Reshaping a minibinder against a polyketide cyclase

How can a small helical protein cover a surface rich in leucines and aromatic rings while also satisfying the polar groups scattered among them? That is the problem posed by this site on a polyketide cyclase from Actinomycetota. Burying hydrocarbon is favorable, but a polar group taken out of water needs a new partner.

The target sequence, possibly one domain of the protein: MARYATTVRSERPAPVAFAFVADLSNLPQWDPGVQKVSQIRGDGPGAEAAYEVVLSSAGNTRLVYEMTEFDHEALTATLVATHSWFRSIDTISATGDDDGSDLTYDATLELRGPLALLDPLLGLVFNRIGDKAAAGLIRVLDGAAVA

The starting binder, 70 residues long: MSPDEREARRDYEEGRRAWRKFTPEERAEVLRRIAREARAYNGDASFGMFMVSLAIKLSPLFKRLIKRHQ

Co-folded model of the target and the binder:
Amino acid sequence: MARYATTVRSERPAPVAFAFVADLSNLPQWDPGVQKVSQIRGDGPGAEAAYEVVLSSAGNTRLVYEMTEFDHEALTATLVATHSWFRSIDTISATGDDDGSDLTYDATLELRGPLALLDPLLGLVFNRIGDKAAAGLIRVLDGAAVA
Amino acid sequence: MSPDEREARRDYEEGRRAWRKFTPEERAEVLRRIAREARAYNGDASFGMFMVSLAIKLSPLFKRLIKRHQ
Repeated sequence: MARYATTVRSERPAPVAFAFVADLSNLPQWDPGVQKVSQIRGDGPGAEAAYEVVLSSAGNTRLVYEMTEFDHEALTATLVATHSWFRSIDTISATGDDDGSDLTYDATLELRGPLALLDPLLGLVFNRIGDKAAAGLIRVLDGAAVA
Repeated sequence: MSPDEREARRDYEEGRRAWRKFTPEERAEVLRRIAREARAYNGDASFGMFMVSLAIKLSPLFKRLIKRHQ
């Protein structure tokens, strides 16, 4: 099971940073790997919200991410995407202080079926590359896309 | 051992048995694909989306090779 967790600093208040990231409709603004997102269940983020995510690669494959936990007071959310050969579990949380907020992104990819043999290798890849993704999120949170 | 850990062990052993049937060239094809995708990753993209994309790209290759040896 490959796991990546990082905490990024934002100048925005924690509820603002959290609301932006937890709403997957905003994902294409900060993740070049995502071409388009449509919400297919619910209205905004919330427990049982569901989003159809279109990837920019892999033949523009579509995946459904379901929000299995959402706590607007604790500023935590969990999203799960399930596929026949993998499961992706992402947990988002935010905490605030006098100067802004810390946003934590905890991503886990479980390979299933015969691909599970490759889990140790992908864990190494996860740890090596994950820190690059944080920079894009910081730019968007501090830019014009976050109100 | 939890039920999830038992399932993961069974999945891993299934993959290992399949891998052992692959030719050296087939194994190299899988490893080259992983290396190529990892080398190409250079952006601020969500790492989760990159890894999901990699798993999607690997699955049809693995499926084809497994079927070839059934």

All structures and outcomes here come from computer prediction, and none from laboratory measurement. Each step makes one mutation in the current lead, the best binder so far.

Step 1. What happens with glycine in place of Asp44, a loop residue that grazes the target's Trp30 and Pro32? Prediction: The mutant comes out behind. It cannot be placed confidently on the target, so contacts offer no explanation, though glycine may loosen the loop.

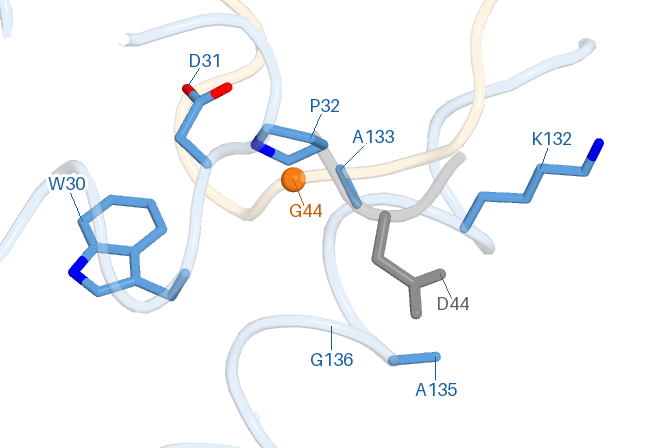
Glycine in place of Asp44 near target Trp30 and Pro32, with the old side chain gray, the new orange and target residues blue. In every panel, a dashed line is a polar contact in that particular model; the text follows the consensus of the predictions, so the two can differ.

Step 2. What about histidine in place of Ala45, which lightly brushes the target's Asp31, Pro32, Gly33 and Ala133? Prediction: Computed binding is essentially unchanged. The ring rests against Asp31 and Pro32, perhaps gaining only enough to repay its lost water.

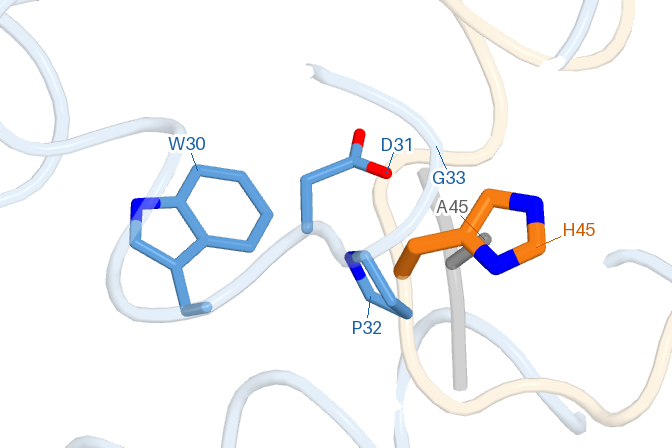
Histidine in place of Ala45, beside target Asp31 and Pro32.

Step 3. How does methionine in place of Ala45 fare at that same loosely engaged loop position? Prediction: It comes out ahead and joins the current lead. Methionine reaches the target's Gly33 and Ser57, and binder Ser53 gains a hydrogen bond to the Ser57 backbone. A nonpolar side chain larger than alanine may suit this spot.

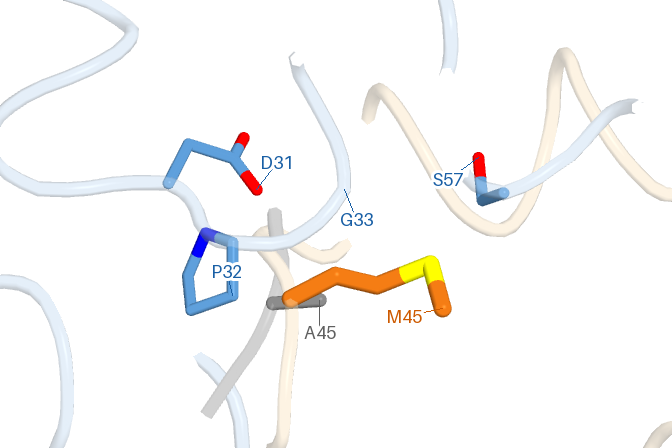
Methionine in place of Ala45, with target Gly33 and Ser57.

Step 4. Binder Ser46 hydrogen-bonds to the target's Asp31. What follows from asparagine in place of Ser46? Prediction: The mutation is expected to enhance affinity and is kept. Asparagine retains the backbone bond to Asp31, fits against target Leu27, Trp30 and Tyr105, and hydrogen-bonds to that tyrosine. Its longer, polar side chain probably anchors the loop better.

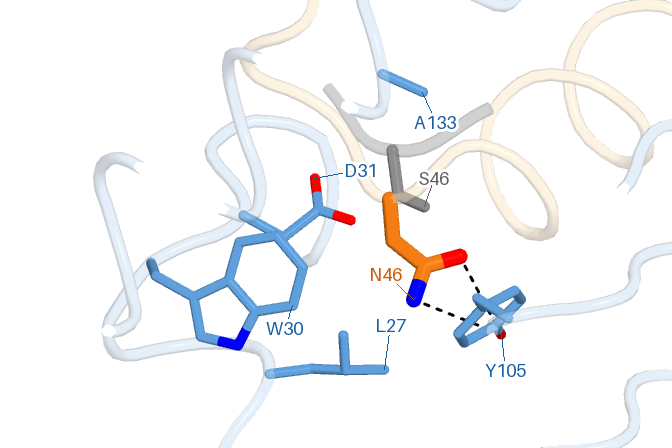
Asparagine in place of Ser46, among target Leu27, Trp30 and Tyr105.

Step 5. In helix 3, what comes of isoleucine in place of Val52, which sits against the target's Leu63 and Phe86? Prediction: Modelled binding is sharply reduced. Isoleucine keeps Phe86 but trades Leu63 for target Ser88, while binder Tyr41 loses target Lys132. One extra carbon may be enough to shift a snug fit.

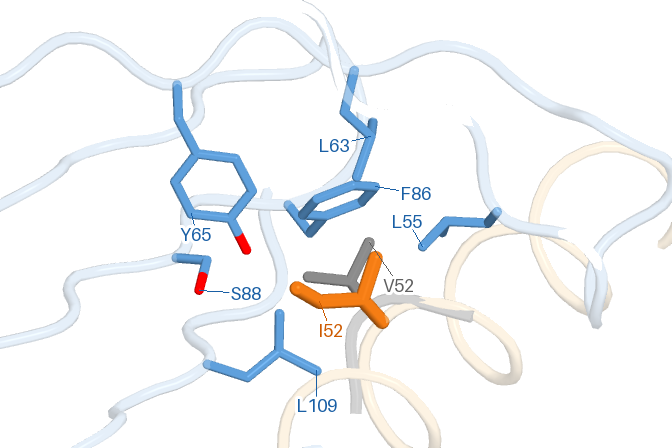
Isoleucine in place of Val52, near target Leu63, Phe86 and Ser88.

Step 6. What does glutamine in place of Met51 do where helix 3 meets the target's Ala107, Thr108, Leu109 and Phe126? Prediction: This design is expected to bind more tightly and becomes the current lead. Glutamine preserves those contacts and hydrogen-bonds to the backbone of Ala107 and Leu109. Its amide apparently satisfies polar strand atoms that methionine only covers.

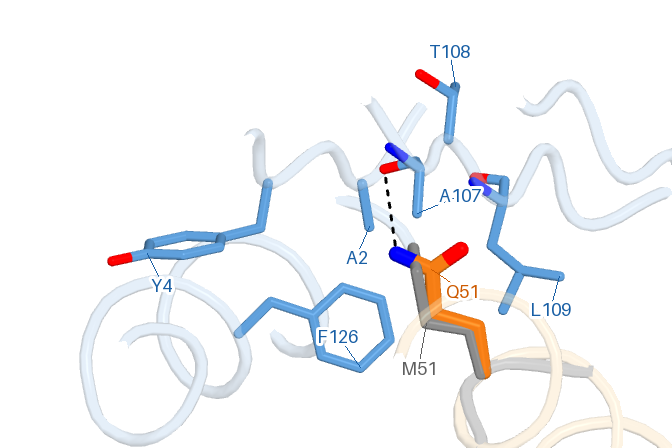
Glutamine in place of Met51, beside target Ala107, Leu109 and Phe126.

Step 7. Binder Asp44 now rests on the target's Pro32 and forms a salt bridge with its Arg139. What about serine in place of Asp44? Prediction: The mutant falls far behind. As with glycine, no reliable bound arrangement emerges, suggesting that aspartate's charge or shape helps position the loop.

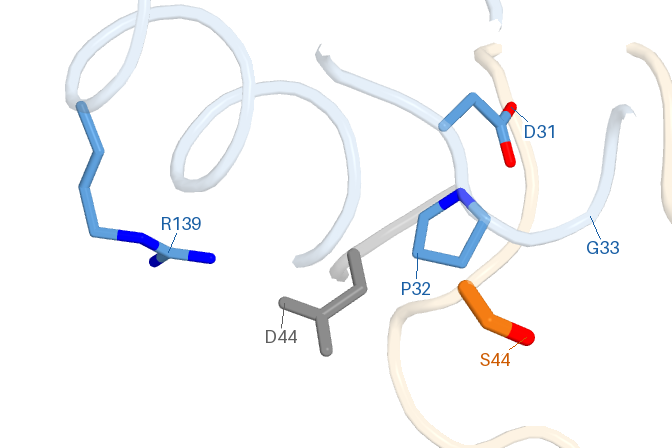
Serine in place of Asp44, with target Pro32 and Arg139.

Step 8. How does the binder take methionine in place of Leu58, a helix 3 residue just reaching the target's Leu115 and Leu118? Prediction: It is expected to bind much more weakly. Methionine settles on Leu118, but binder Val30 loses that contact and binder Gln51 loses its bond to target Ala107. The longer chain may disturb neighboring packing.

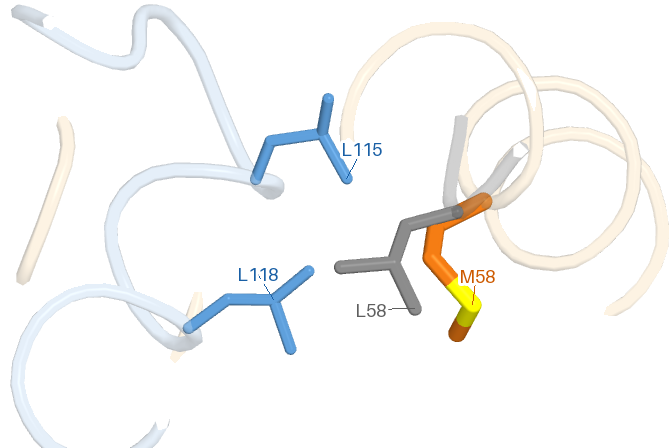
Methionine in place of Leu58, near target Leu115 and Leu118.

Step 9. What happens with proline in place of Val52, still lodged against the target's Leu63 and Phe86? Prediction: This is expected to hurt badly. Proline holds both contacts and adds target Leu109, yet binder Tyr41 loses target Lys132 and Ala133. Lacking a backbone NH, proline may distort helix 3 and move the preceding loop.

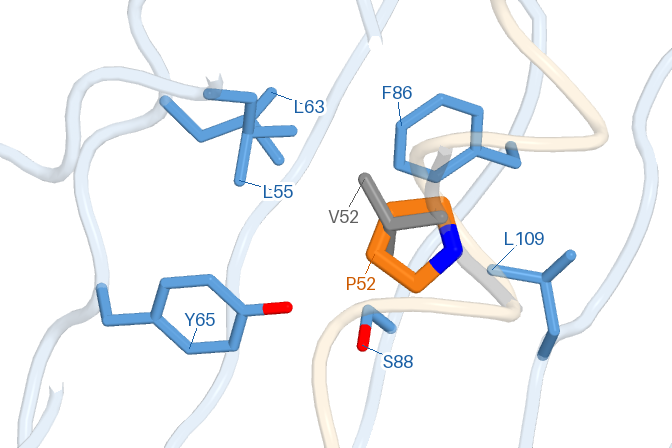
Proline in place of Val52, among target Leu63, Phe86 and Leu109.

Step 10. What is the effect of arginine in place of Pro60, a helix 3 residue with no lasting target contact? Prediction: Computed binding is improved, and the mutation is carried forward. Arginine hydrogen-bonds to the target's Thr61 and Ala58 backbone, although binder Gln51 loses its bond to target Leu109. The new bonds, a more regular helix, or both could account for the gain.

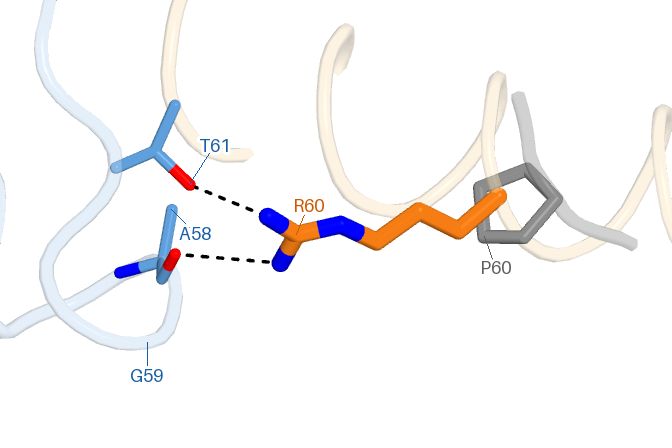
Arginine in place of Pro60, beside target Ala58 and Thr61.

Step 11. Binder Tyr41 lies across the target's Ile129, Lys132 and Ala133, making a backbone hydrogen bond to Lys132. What about proline in place of Tyr41? Prediction: A large loss of affinity is expected. Proline finds no stable partner, and binder Gly43 loses its backbone bond to target Gly136. The loop probably needs tyrosine's broad ring, its backbone geometry, or both.

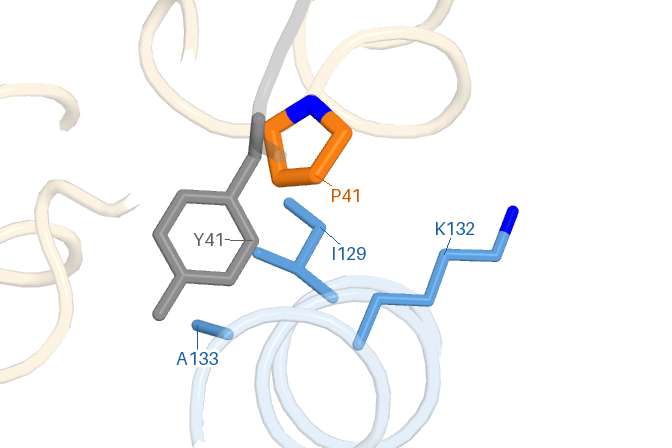
Proline in place of Tyr41, with target Ile129, Lys132 and Ala133.

Step 12. In helix 1, how does methionine in place of Gly15 fare, where glycine skims the target's Pro114 and Leu117? Prediction: It comes out far behind. Methionine engages both, but binder Ile66 loses Pro114. The added bulk may crowd an already occupied patch.

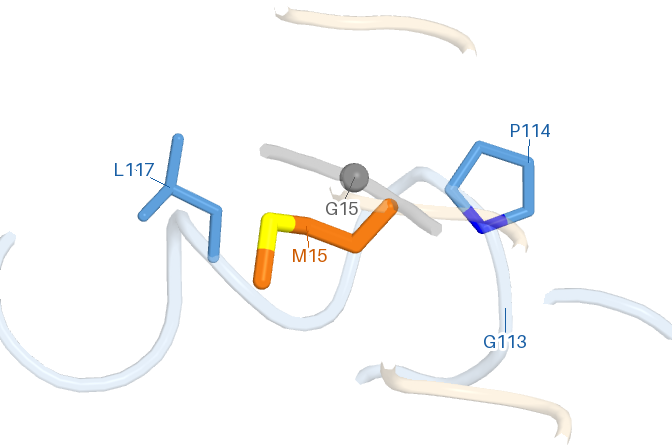
Methionine in place of Gly15, near target Pro114 and Leu117.

Step 13. What follows from valine in place of Met45, which now spans the target's Asp31, Pro32, Gly33 and Ser57? Prediction: Modelled binding holds level, and methionine stays. Valine touches only Asp31, so methionine's wider reach seems dispensable, and contacts alone do not explain its earlier gain.

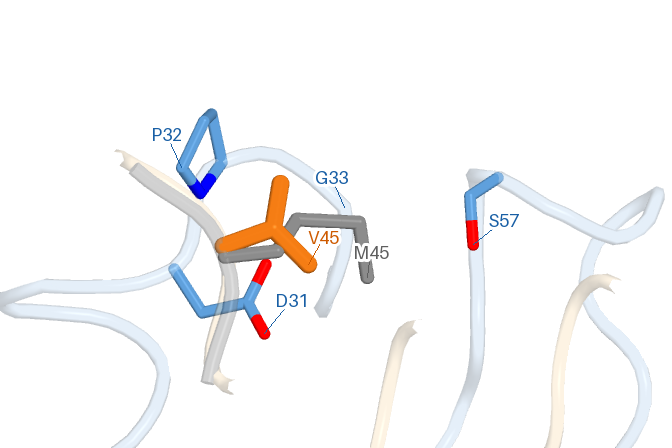
Valine in place of Met45, beside target Asp31, Pro32 and Ser57.

Step 14. What does tryptophan in place of Lys63 do where helix 3 leans on the target's Trp85? Prediction: Expected affinity is about the same, so lysine remains. The new ring also rests on Trp85, suggesting that lysine's hydrocarbon stem already covers it adequately.

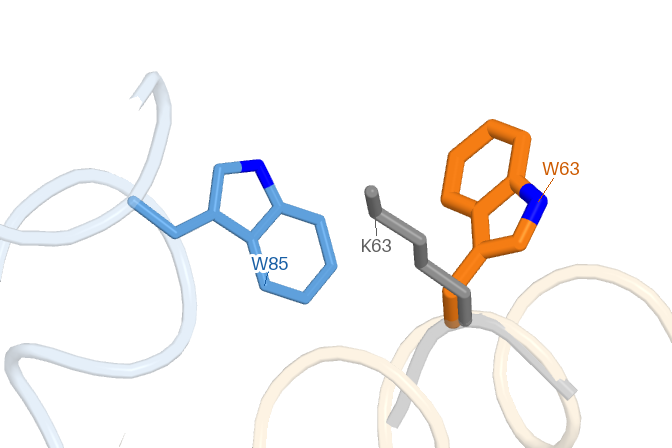
Tryptophan in place of Lys63, next to target Trp85.

Step 15. What about arginine in place of Tyr12, a helix 1 residue touching the target's Leu117? Prediction: The designs come out about even, and tyrosine stays. Arginine meets target Ala116 instead, and some contacts elsewhere lapse, including binder Gly43's backbone bond. An aromatic ring appears optional here.

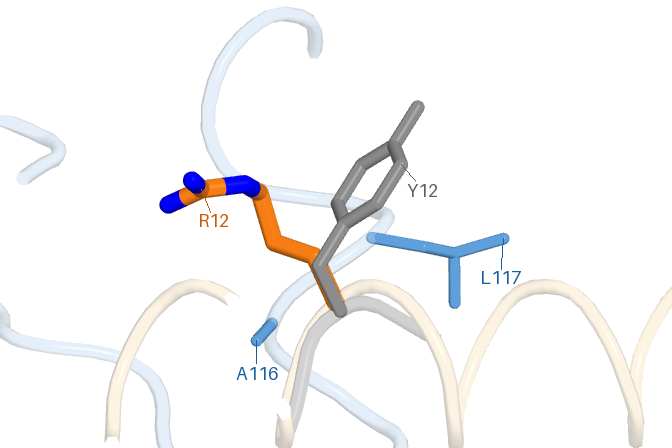
Arginine in place of Tyr12, with target Ala116 and Leu117.

Step 16. Binder Ser53 hydrogen-bonds to the side chain and backbone of the target's Ser57. What comes of alanine in place of Ser53? Prediction: Computed binding hardly moves, and the current lead stands. Alanine simply nestles against Ser57. The lost bonds may be worth little more than bonds to water.

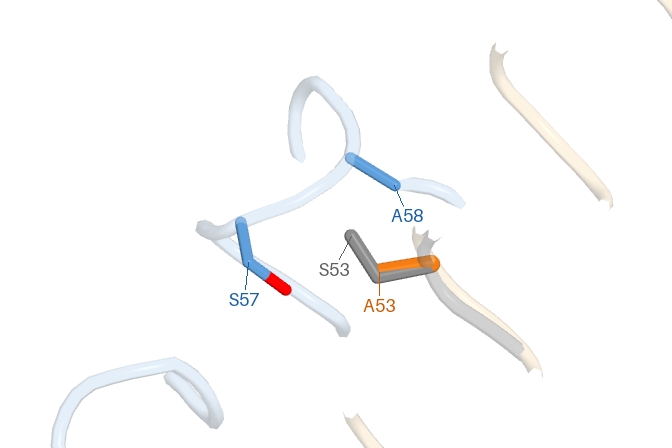
Alanine in place of Ser53, near target Ser57 and Ala58.

Step 17. What happens with glutamate in place of Arg32, a helix 2 residue without a consistent target partner? Prediction: No real change in affinity is expected, and arginine is retained. Glutamate finds no partner either, which likely explains why reversing the charge is tolerated.

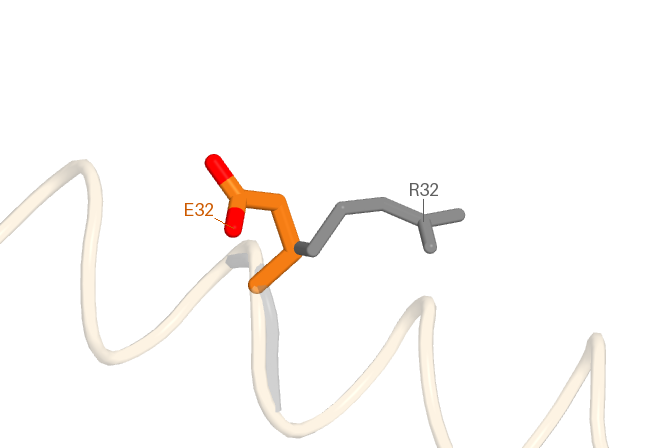
Glutamate in place of Arg32, with no target residue close enough to show.

Step 18. How does arginine in place of Phe47 fare in helix 3, where the ring sits among the target's Tyr4, Phe126, Ile129, Gly130 and Ala133? Prediction: Modelled binding is reduced. Arginine only grazes target Tyr4 and Asp31. Its charge probably suits this largely nonpolar pocket poorly.

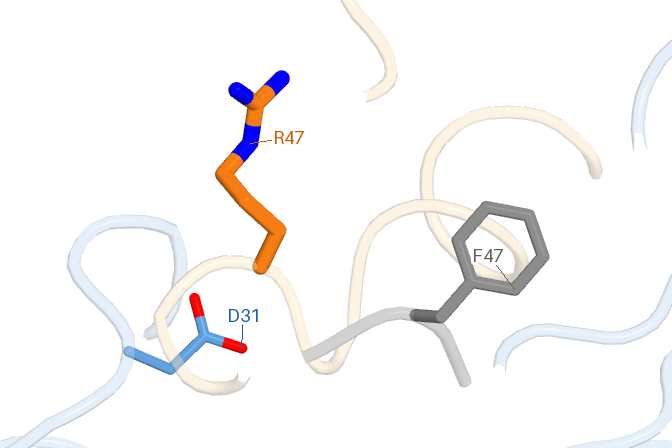
Arginine in place of Phe47 near target Asp31, with the old binder laid onto the new pose.

Step 19. What is the effect of alanine in place of Ile34, which helix 2 presses against the target's Leu122? Prediction: The mutation is expected to hurt. Alanine scarcely reaches target Leu121, and binder Leu54 also loses Leu122. Isoleucine's bulk seems to support a shared hydrophobic cluster.

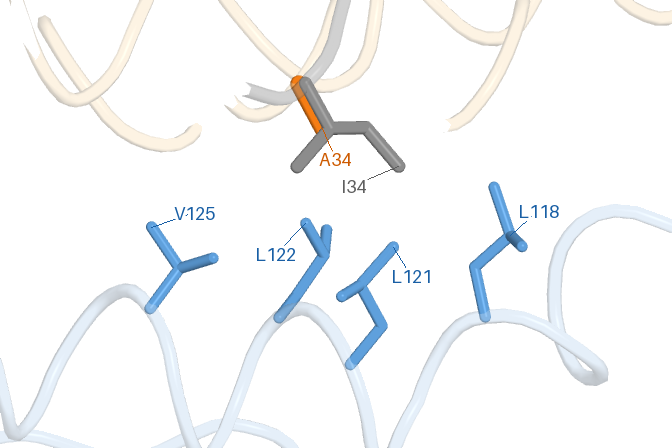
Alanine in place of Ile34, beside target Leu121 and Leu122.

The best design overall is the one from step 10, which carries Met45, Asn46, Gln51 and Arg60. It comes out far ahead of the start in the prediction, with a confidently modelled interface.

Its sequence: MSPDEREARRDYEEGRRAWRKFTPEERAEVLRRIAREARAYNGDMNFGMFQVSLAIKLSRLFKRLIKRHQ

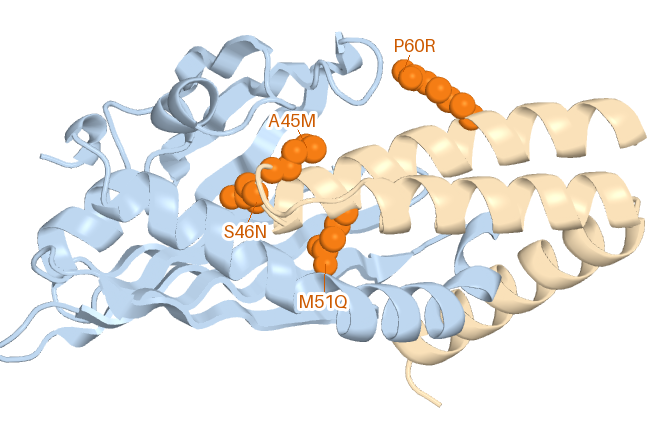
The final complex, with the target pale blue, the binder pale orange and side chains that differ from the start as orange spheres.

What does this target want from a binder? The predictions favor an interface carried by helix 3 and the loop before it. On the binder, that means aromatic rings at 41 and 47 against the target helix bearing Ile129, a bulky aliphatic group at 34, and compact valine at 52. Methionine or valine serves at 45.

Polar side chains are favored where they reach a partner: aspartate at 44 for target Arg139, asparagine at 46 for target Tyr105, glutamine at 51 for the target's Ala107 backbone, and arginine at 60 for target Ala58 and Thr61. Binder positions 12, 32, 53 and 63 tolerate the one alternative tried at each.

The predictions argue against methionine at 15 or 58, isoleucine at 52, proline at 41 or 52, arginine at 47, and trimming the binder's Ile34 or Asp44. They favor new contacts that leave the surrounding fit largely intact.